Student: The target is a putative bacterial pterin-4-alpha-carbinolamine dehydratase: MAVLSEKEIKEKLKHLEGWQLKGNEIYKTYKHKTFKDAIAFVNTVSDLAEEANHHPDFLIQYNKVTLTLSTHSQGGVTDNDITLAKKIDKAK

The starting design is an 86-residue minibinder: MSDADFDALLRAVAGVRDDLPRPVRVTVILDGPEKAALRRWLARLFPPPRPEIATALGRRFRVDVRLVDDEELRVTFVRVPADDDQ

Predicted structure:
Amino acid sequence: MAVLSEKEIKEKLKHLEGWQLKGNEIYKTYKHKTFKDAIAFVNTVSDLAEEANHHPDFLIQYNKVTLTLSTHSQGGVTDNDITLAKKIDKAK
Amino acid sequence: MSDADFDALLRAVAGVRDDLPRPVRVTVILDGPEKAALRRWLARLFPPPRPEIATALGRRFRVDVRLVDDEELRVTFVRVPADDDQ
Repeated sequence: MAVLSEKEIKEKLKHLEGWQLKGNEIYKTYKHKTFKDAIAFVNTVSDLAEEANHHPDFLIQYNKVTLTLSTHSQGGVTDNDITLAKKIDKAK
Repeated sequence: MSDADFDALLRAVAGVRDDLPRPVRVTVILDGPEKAALRRWLARLFPPPRPEIATALGRRFRVDVRLVDDEELRVTFVRVPADDDQ
């Protein structure tokens, strides 16, 4: 699995809603109606990440959850990150 | 915002397998009245003096607590791998 170029990342992100490139990472903020809904989402993402053996970082600000994905062992964004982002969006 | 909501968050992080390639990181950032709620919850689960590695729900966490710009309380939880499970 190879680190994607900025151009490759941007092309792949065109097919995803709201994921943005920042440095060596992609991220998206999901807004929920309540904190309880945000936590339920975190639980869902945790299950998907465990299945994929690839985990985002979670940032929780009350009803907002920001997920950040990168392949740290490779130093950038790979197809593993894109694939997990797609799975998360489908489960939402 | 209640202790039960924060407890559910910790359960989600604690439920993650401990044999993953890297530890899962969770950061919670709150200000205003919610800051006080988070501070009280943290004191209950990890009472002072807080050790570098703390235990909750049968799992070990590295817990970092910072007050940012005198406004935001930032709490970061990182799971400690299974080899260090005590």

How does it sit?

Tutor: Its first strand pairs, backbone to backbone, with target F58 and I60. Its first helix rests against target F35 and I39, and the loop between them reaches target E50, H55, D57 and H72. All structures and effects here are computed from predicted interfaces, not measured.

Student: Binder F6 touches target F35, and binder L9 touches target I39 and I60. What about F to Y at position 6 with L to V at position 9?

Tutor: Predicted affinity decreases. No reliable pose emerges to show why.

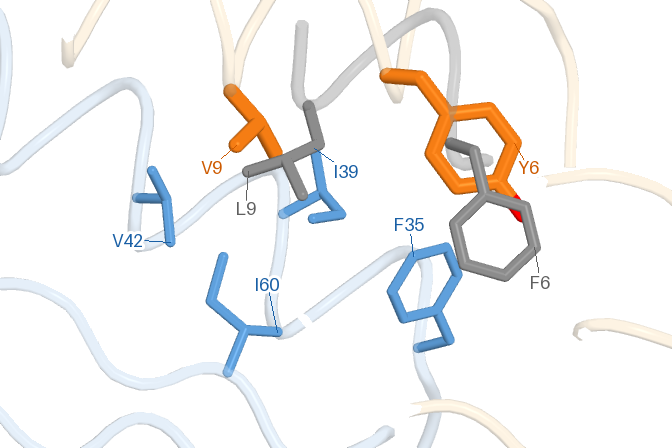
Replacements Y6 and V9 near target F35, I39, V42 and I60, with old side chains gray, new ones orange and target residues blue. Dashes in these pictures mark polar contacts in a single prediction; a bond that most other predictions lack is treated as absent in the text.

Student: And F to D at position 6, with R to A at position 17, which lies against target E50?

Tutor: This variant is a far poorer predicted binder, with uncertain placement. Losing either contact could matter.

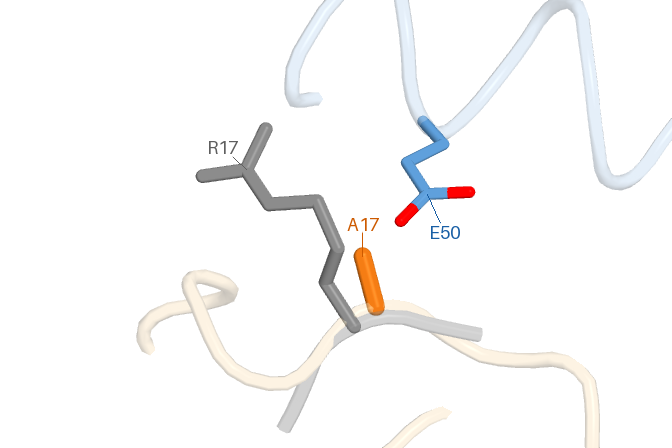
R to A at position 17 near target E50, overlaid on the earlier pose.

Student: What about V to A at position 16, which touches target H55, and E to P at position 72, which has no steady contact?

Tutor: Predicted affinity increases greatly, and both replacements enter the parent sequence. The backbones of binder A16 and A12 now hydrogen-bond to target E50 and S46, respectively. Alanine may let the loop settle closer, though proline could contribute indirectly.

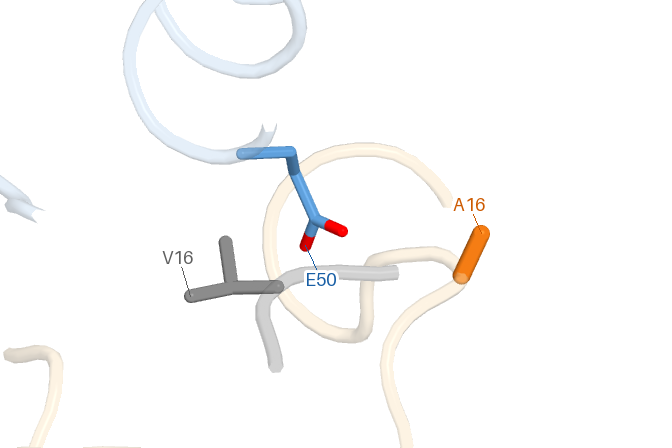
V to A at position 16 near target E50, with the old binder overlaid on the new pose.

Student: Suppose F to Q at position 6, against target F35, accompanies I to T at position 29, against target L59 and Q61?

Tutor: That is expected to hurt badly. The pose is unreliable, but both polar replacements plausibly weaken nonpolar packing.

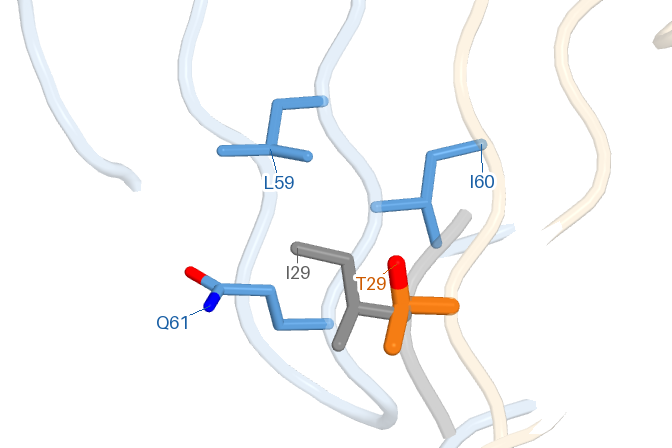
I to T at position 29 near target L59, I60 and Q61.

Student: Take L to W at position 9, R to H at position 25 and V to W at position 28. The leucine touches target I39, V42 and I60, the arginine D57 and F58, the valine I60.

Tutor: The variant underperforms severely in silico and has no dependable pose. Two tryptophans may overcrowd the area around target I60.

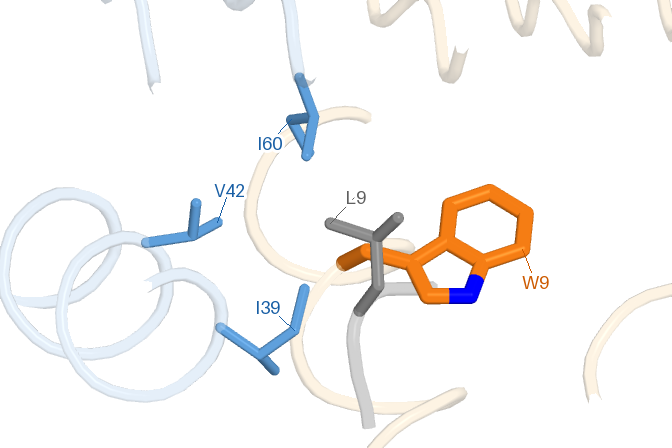
L to W at position 9 near target I39, V42 and I60.

Student: How about L to F at position 9, with M to V at position 1, touching target F35 and Y62, and T to G at position 27, touching target L59?

Tutor: Predicted affinity decreases sharply. Phenylalanine still meets target I39 and I60, but valine keeps only target F35, and glycine only its backbone bonds. Lost side-chain packing may be responsible.

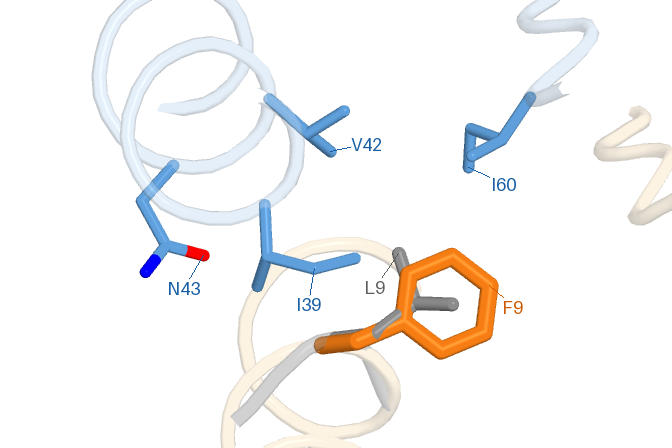
L to F at position 9 near target I39, V42, N43 and I60.

Student: Consider L to V at position 9, V to P at position 24, beside target H55, and P to G at position 51, without steady contact.

Tutor: This is a far better predicted binder and becomes the parent sequence. Binder V9 only grazes target I39 and I60. Binder P24 and A16 meet target H55, binder A12 gains target F58, and binder R25 adds a backbone hydrogen bond to target D57, while the bonds to target S46 and E50 disappear. Proline may stiffen the approach to the strand, but no replacement is isolated.

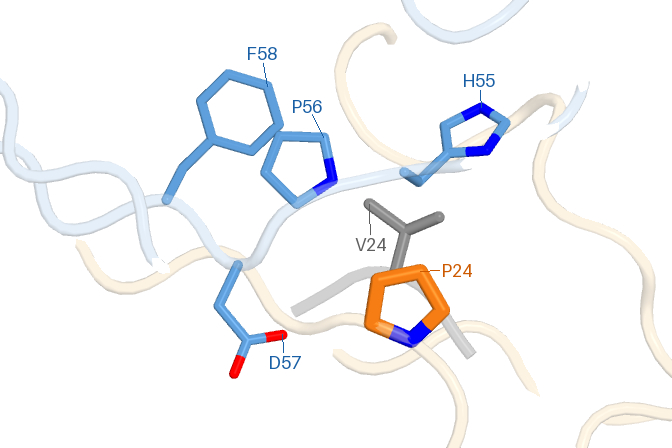
V to P at position 24 near target H55, P56, D57 and F58.

Student: Binder G15 brushes target E50 and H55, while binder D31 has no steady partner. What of G to S at position 15 and D to P at position 31?

Tutor: Together they are expected to hurt considerably. Serine skims target S46 and E50, and proline stays clear, so the contacts explain little.

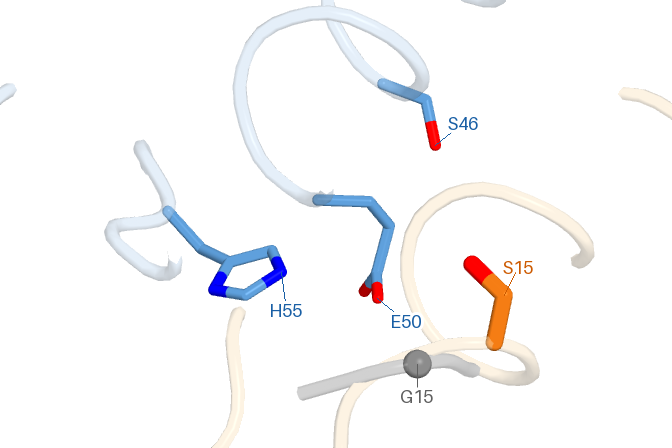
G to S at position 15 near target S46, E50 and H55.

Student: And G to I at position 15, with V to L at position 9, which grazes target I39 and I60?

Tutor: It underperforms in silico, although isoleucine meets target S46 and E50, and leucine target I60. The loop may need glycine's backbone freedom.

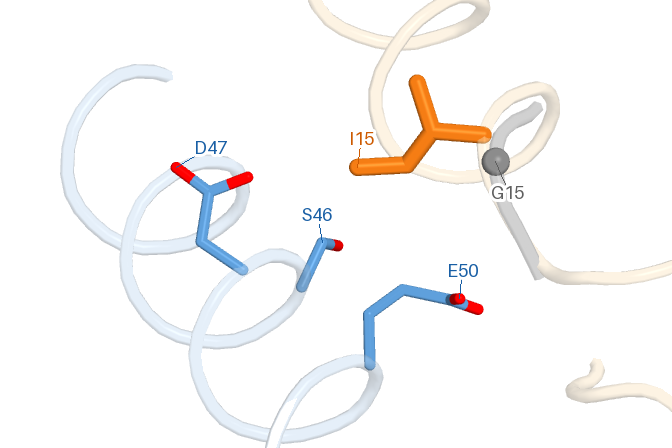
G to I at position 15 near target S46, D47 and E50, with the old binder overlaid on the new pose.

Student: What follows from A to Q at position 12, against target F58, plus P to I at position 72, off the interface?

Tutor: Predicted affinity decreases steeply. Glutamine hydrogen-bonds to target N43 and S46, but binder A16 loses target H55. The longer side chain may displace the neighboring loop.

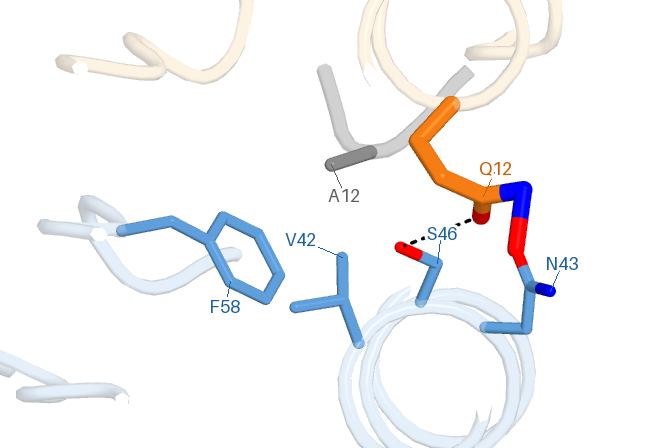
A to Q at position 12 near target V42, N43, S46 and F58.

Student: Binder D5 and R22 form salt bridges with target K36 and D57, respectively. What about D to Q at position 5, A to F at position 12 and R to S at position 22?

Tutor: That makes a much poorer predicted binder. Phenylalanine reaches target V42, S46 and F58, but both salt bridges vanish. Lost charge pairing and added bulk are both plausible causes.

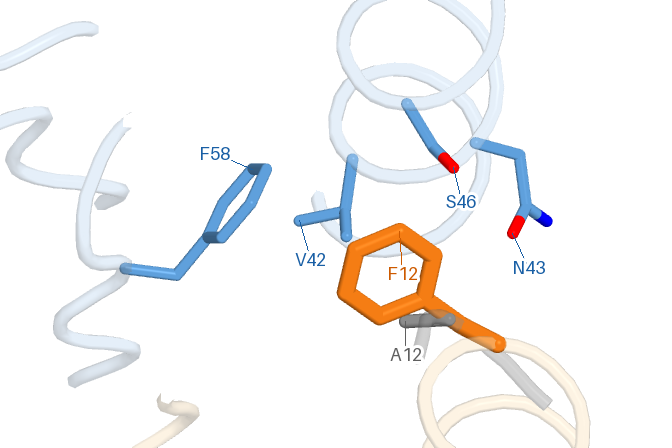
A to F at position 12 near target V42, N43, S46 and F58, with the old binder overlaid on the new pose.

Student: Binder A8 lightly touches target I39, V42 and N43. Suppose A to D at position 8 joins two replacements at noncontacting sites, D to P at position 31 and D to S at position 69?

Tutor: In silico, it underperforms badly. Aspartate lies against target I39, and proline brushes target Y62. A charge probably suits that nonpolar isoleucine poorly, though proline may also strain the binder.

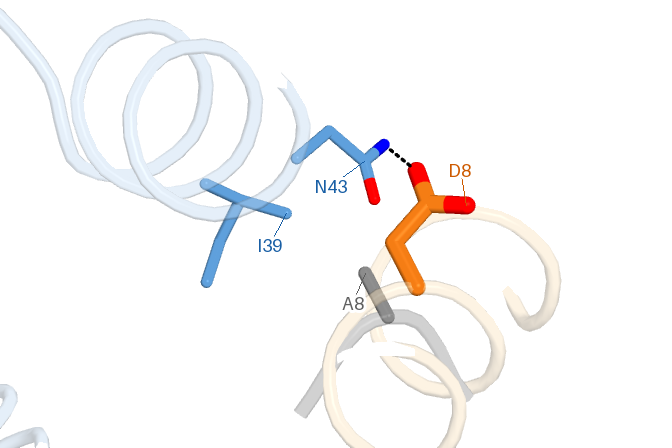
A to D at position 8 near target I39 and N43.

Student: How about A to K at position 8, R to Y at position 22 and I to Y at position 29? The arginine holds target D57 and H72, and the isoleucine touches L59 and Q61.

Tutor: These are expected to hurt greatly. Lysine meets target I39, binder Y22 touches target H72 and S73 without the salt bridge, and binder Y29 loses target L59. Each could contribute.

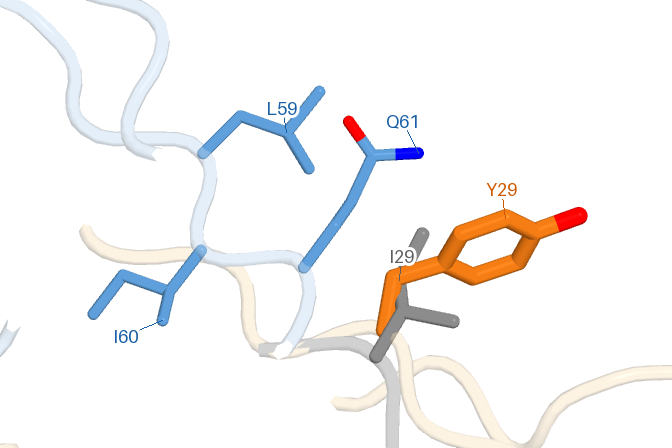
I to Y at position 29 near target L59, I60 and Q61.

Student: And A to F at position 8, with A to T at position 16, which rests on target H55?

Tutor: Predicted affinity decreases. Phenylalanine covers target I39, V42 and I60, but binder V28 loses target I60, and threonine merely skims target E50. Larger residues may disturb the fit.

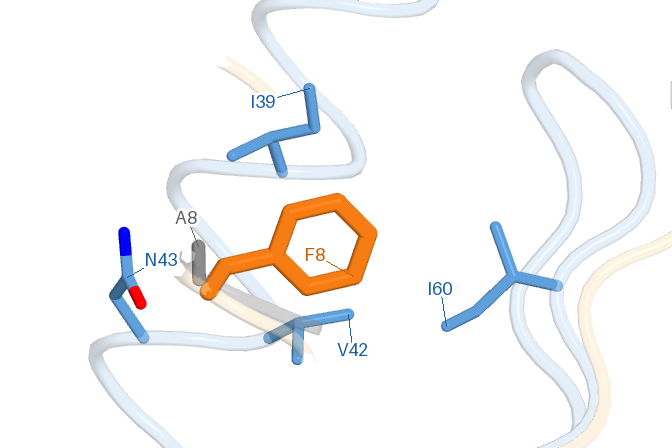
A to F at position 8 near target I39, V42, N43 and I60.

Student: What about R to G at position 11, which hydrogen-bonds to target N43, and A to G at position 12, against target F58?

Tutor: The variant is a poorer predicted binder. Both contacts go, although the backbone of binder G12 bonds to target S46. Adjacent glycines may also loosen the helix.

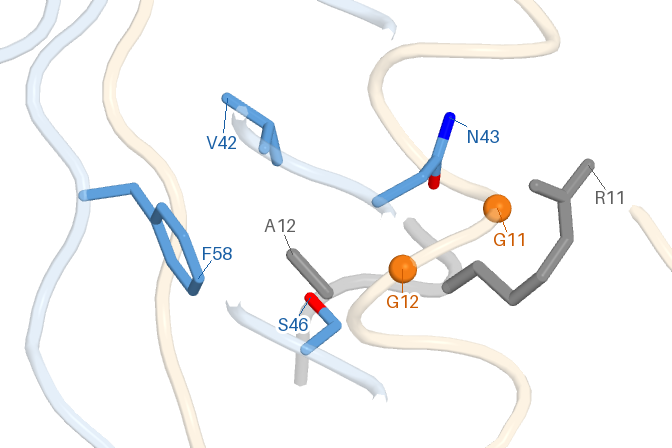
Glycine replacements at positions 11 and 12 near target V42, N43, S46 and F58.

Student: Consider F to W at position 6, against target F35, and V to I at position 9, close to target I39 and I60.

Tutor: The pair is expected to hurt. Tryptophan keeps target F35, while isoleucine finds no steady contact. Extra bulk might shift the helix.

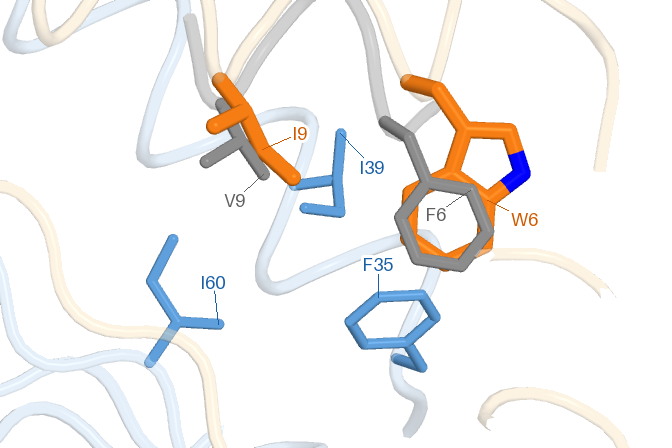
Replacements W6 and I9 near target F35, I39 and I60.

Student: Binder R22 and R25 both contact target D57. What about R to E at position 22 and R to H at position 25?

Tutor: This variant underperforms in silico. Histidine preserves its position's contacts, while glutamate trades the salt bridge for hydrogen bonds to target S73. Its negative charge probably suits target D57 poorly.

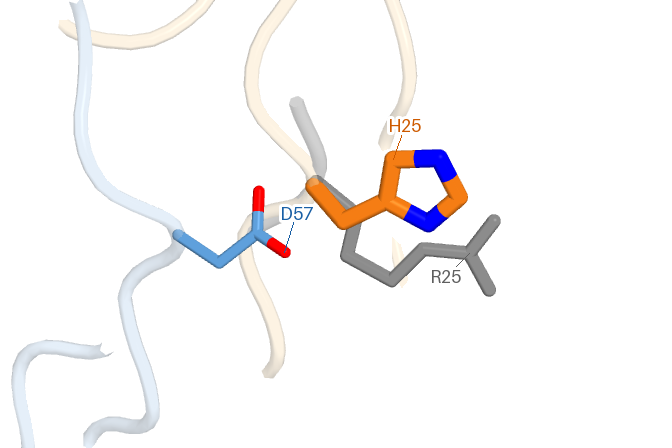
R to H at position 25 near target D57.

Student: Which design ranks best overall?

Tutor: The parent sequence carrying V9, A16, P24, G51 and P72, a far better predicted binder than the start, with a confidently modelled interface: MSDADFDAVLRAVAGARDDLPRPPRVTVILDGPEKAALRRWLARLFPPPRGEIATALGRRFRVDVRLVDDEPLRVTFVRVPADDDQ

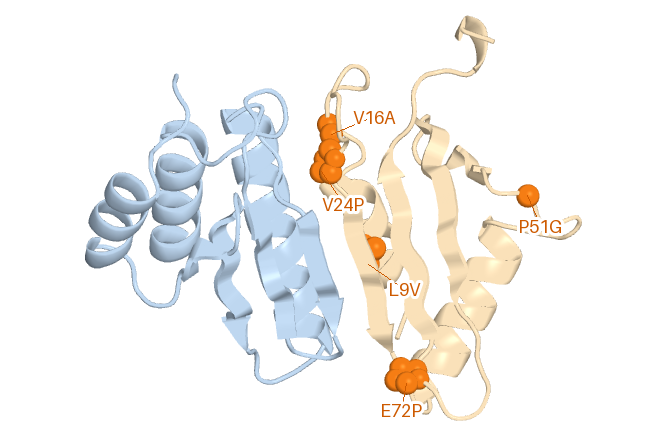
The final complex, with the target pale blue, the binder pale orange and side chains differing from the start as orange spheres.

Student: What does this target want from a binder?

Tutor: The predictions favor a strand at binder positions 25 to 29 paired with target F58 and I60, with branched side chains such as T27 and I29 covering target L59. They favor phenylalanine at position 6 against target F35, an acid at 5 for target K36, and arginines at 11 and 22 for target N43 and D57. Small binder residues V9, A8, A12, G15 and A16 appear to allow a close fit, with binder P24 beside target H55.

Because the replacements come in groups, single-position preferences remain inferences. Still, the predictions argue against crowding the helix and loop, stripping nonpolar packing, or giving up the positive charge at position 22, even when new contacts appear.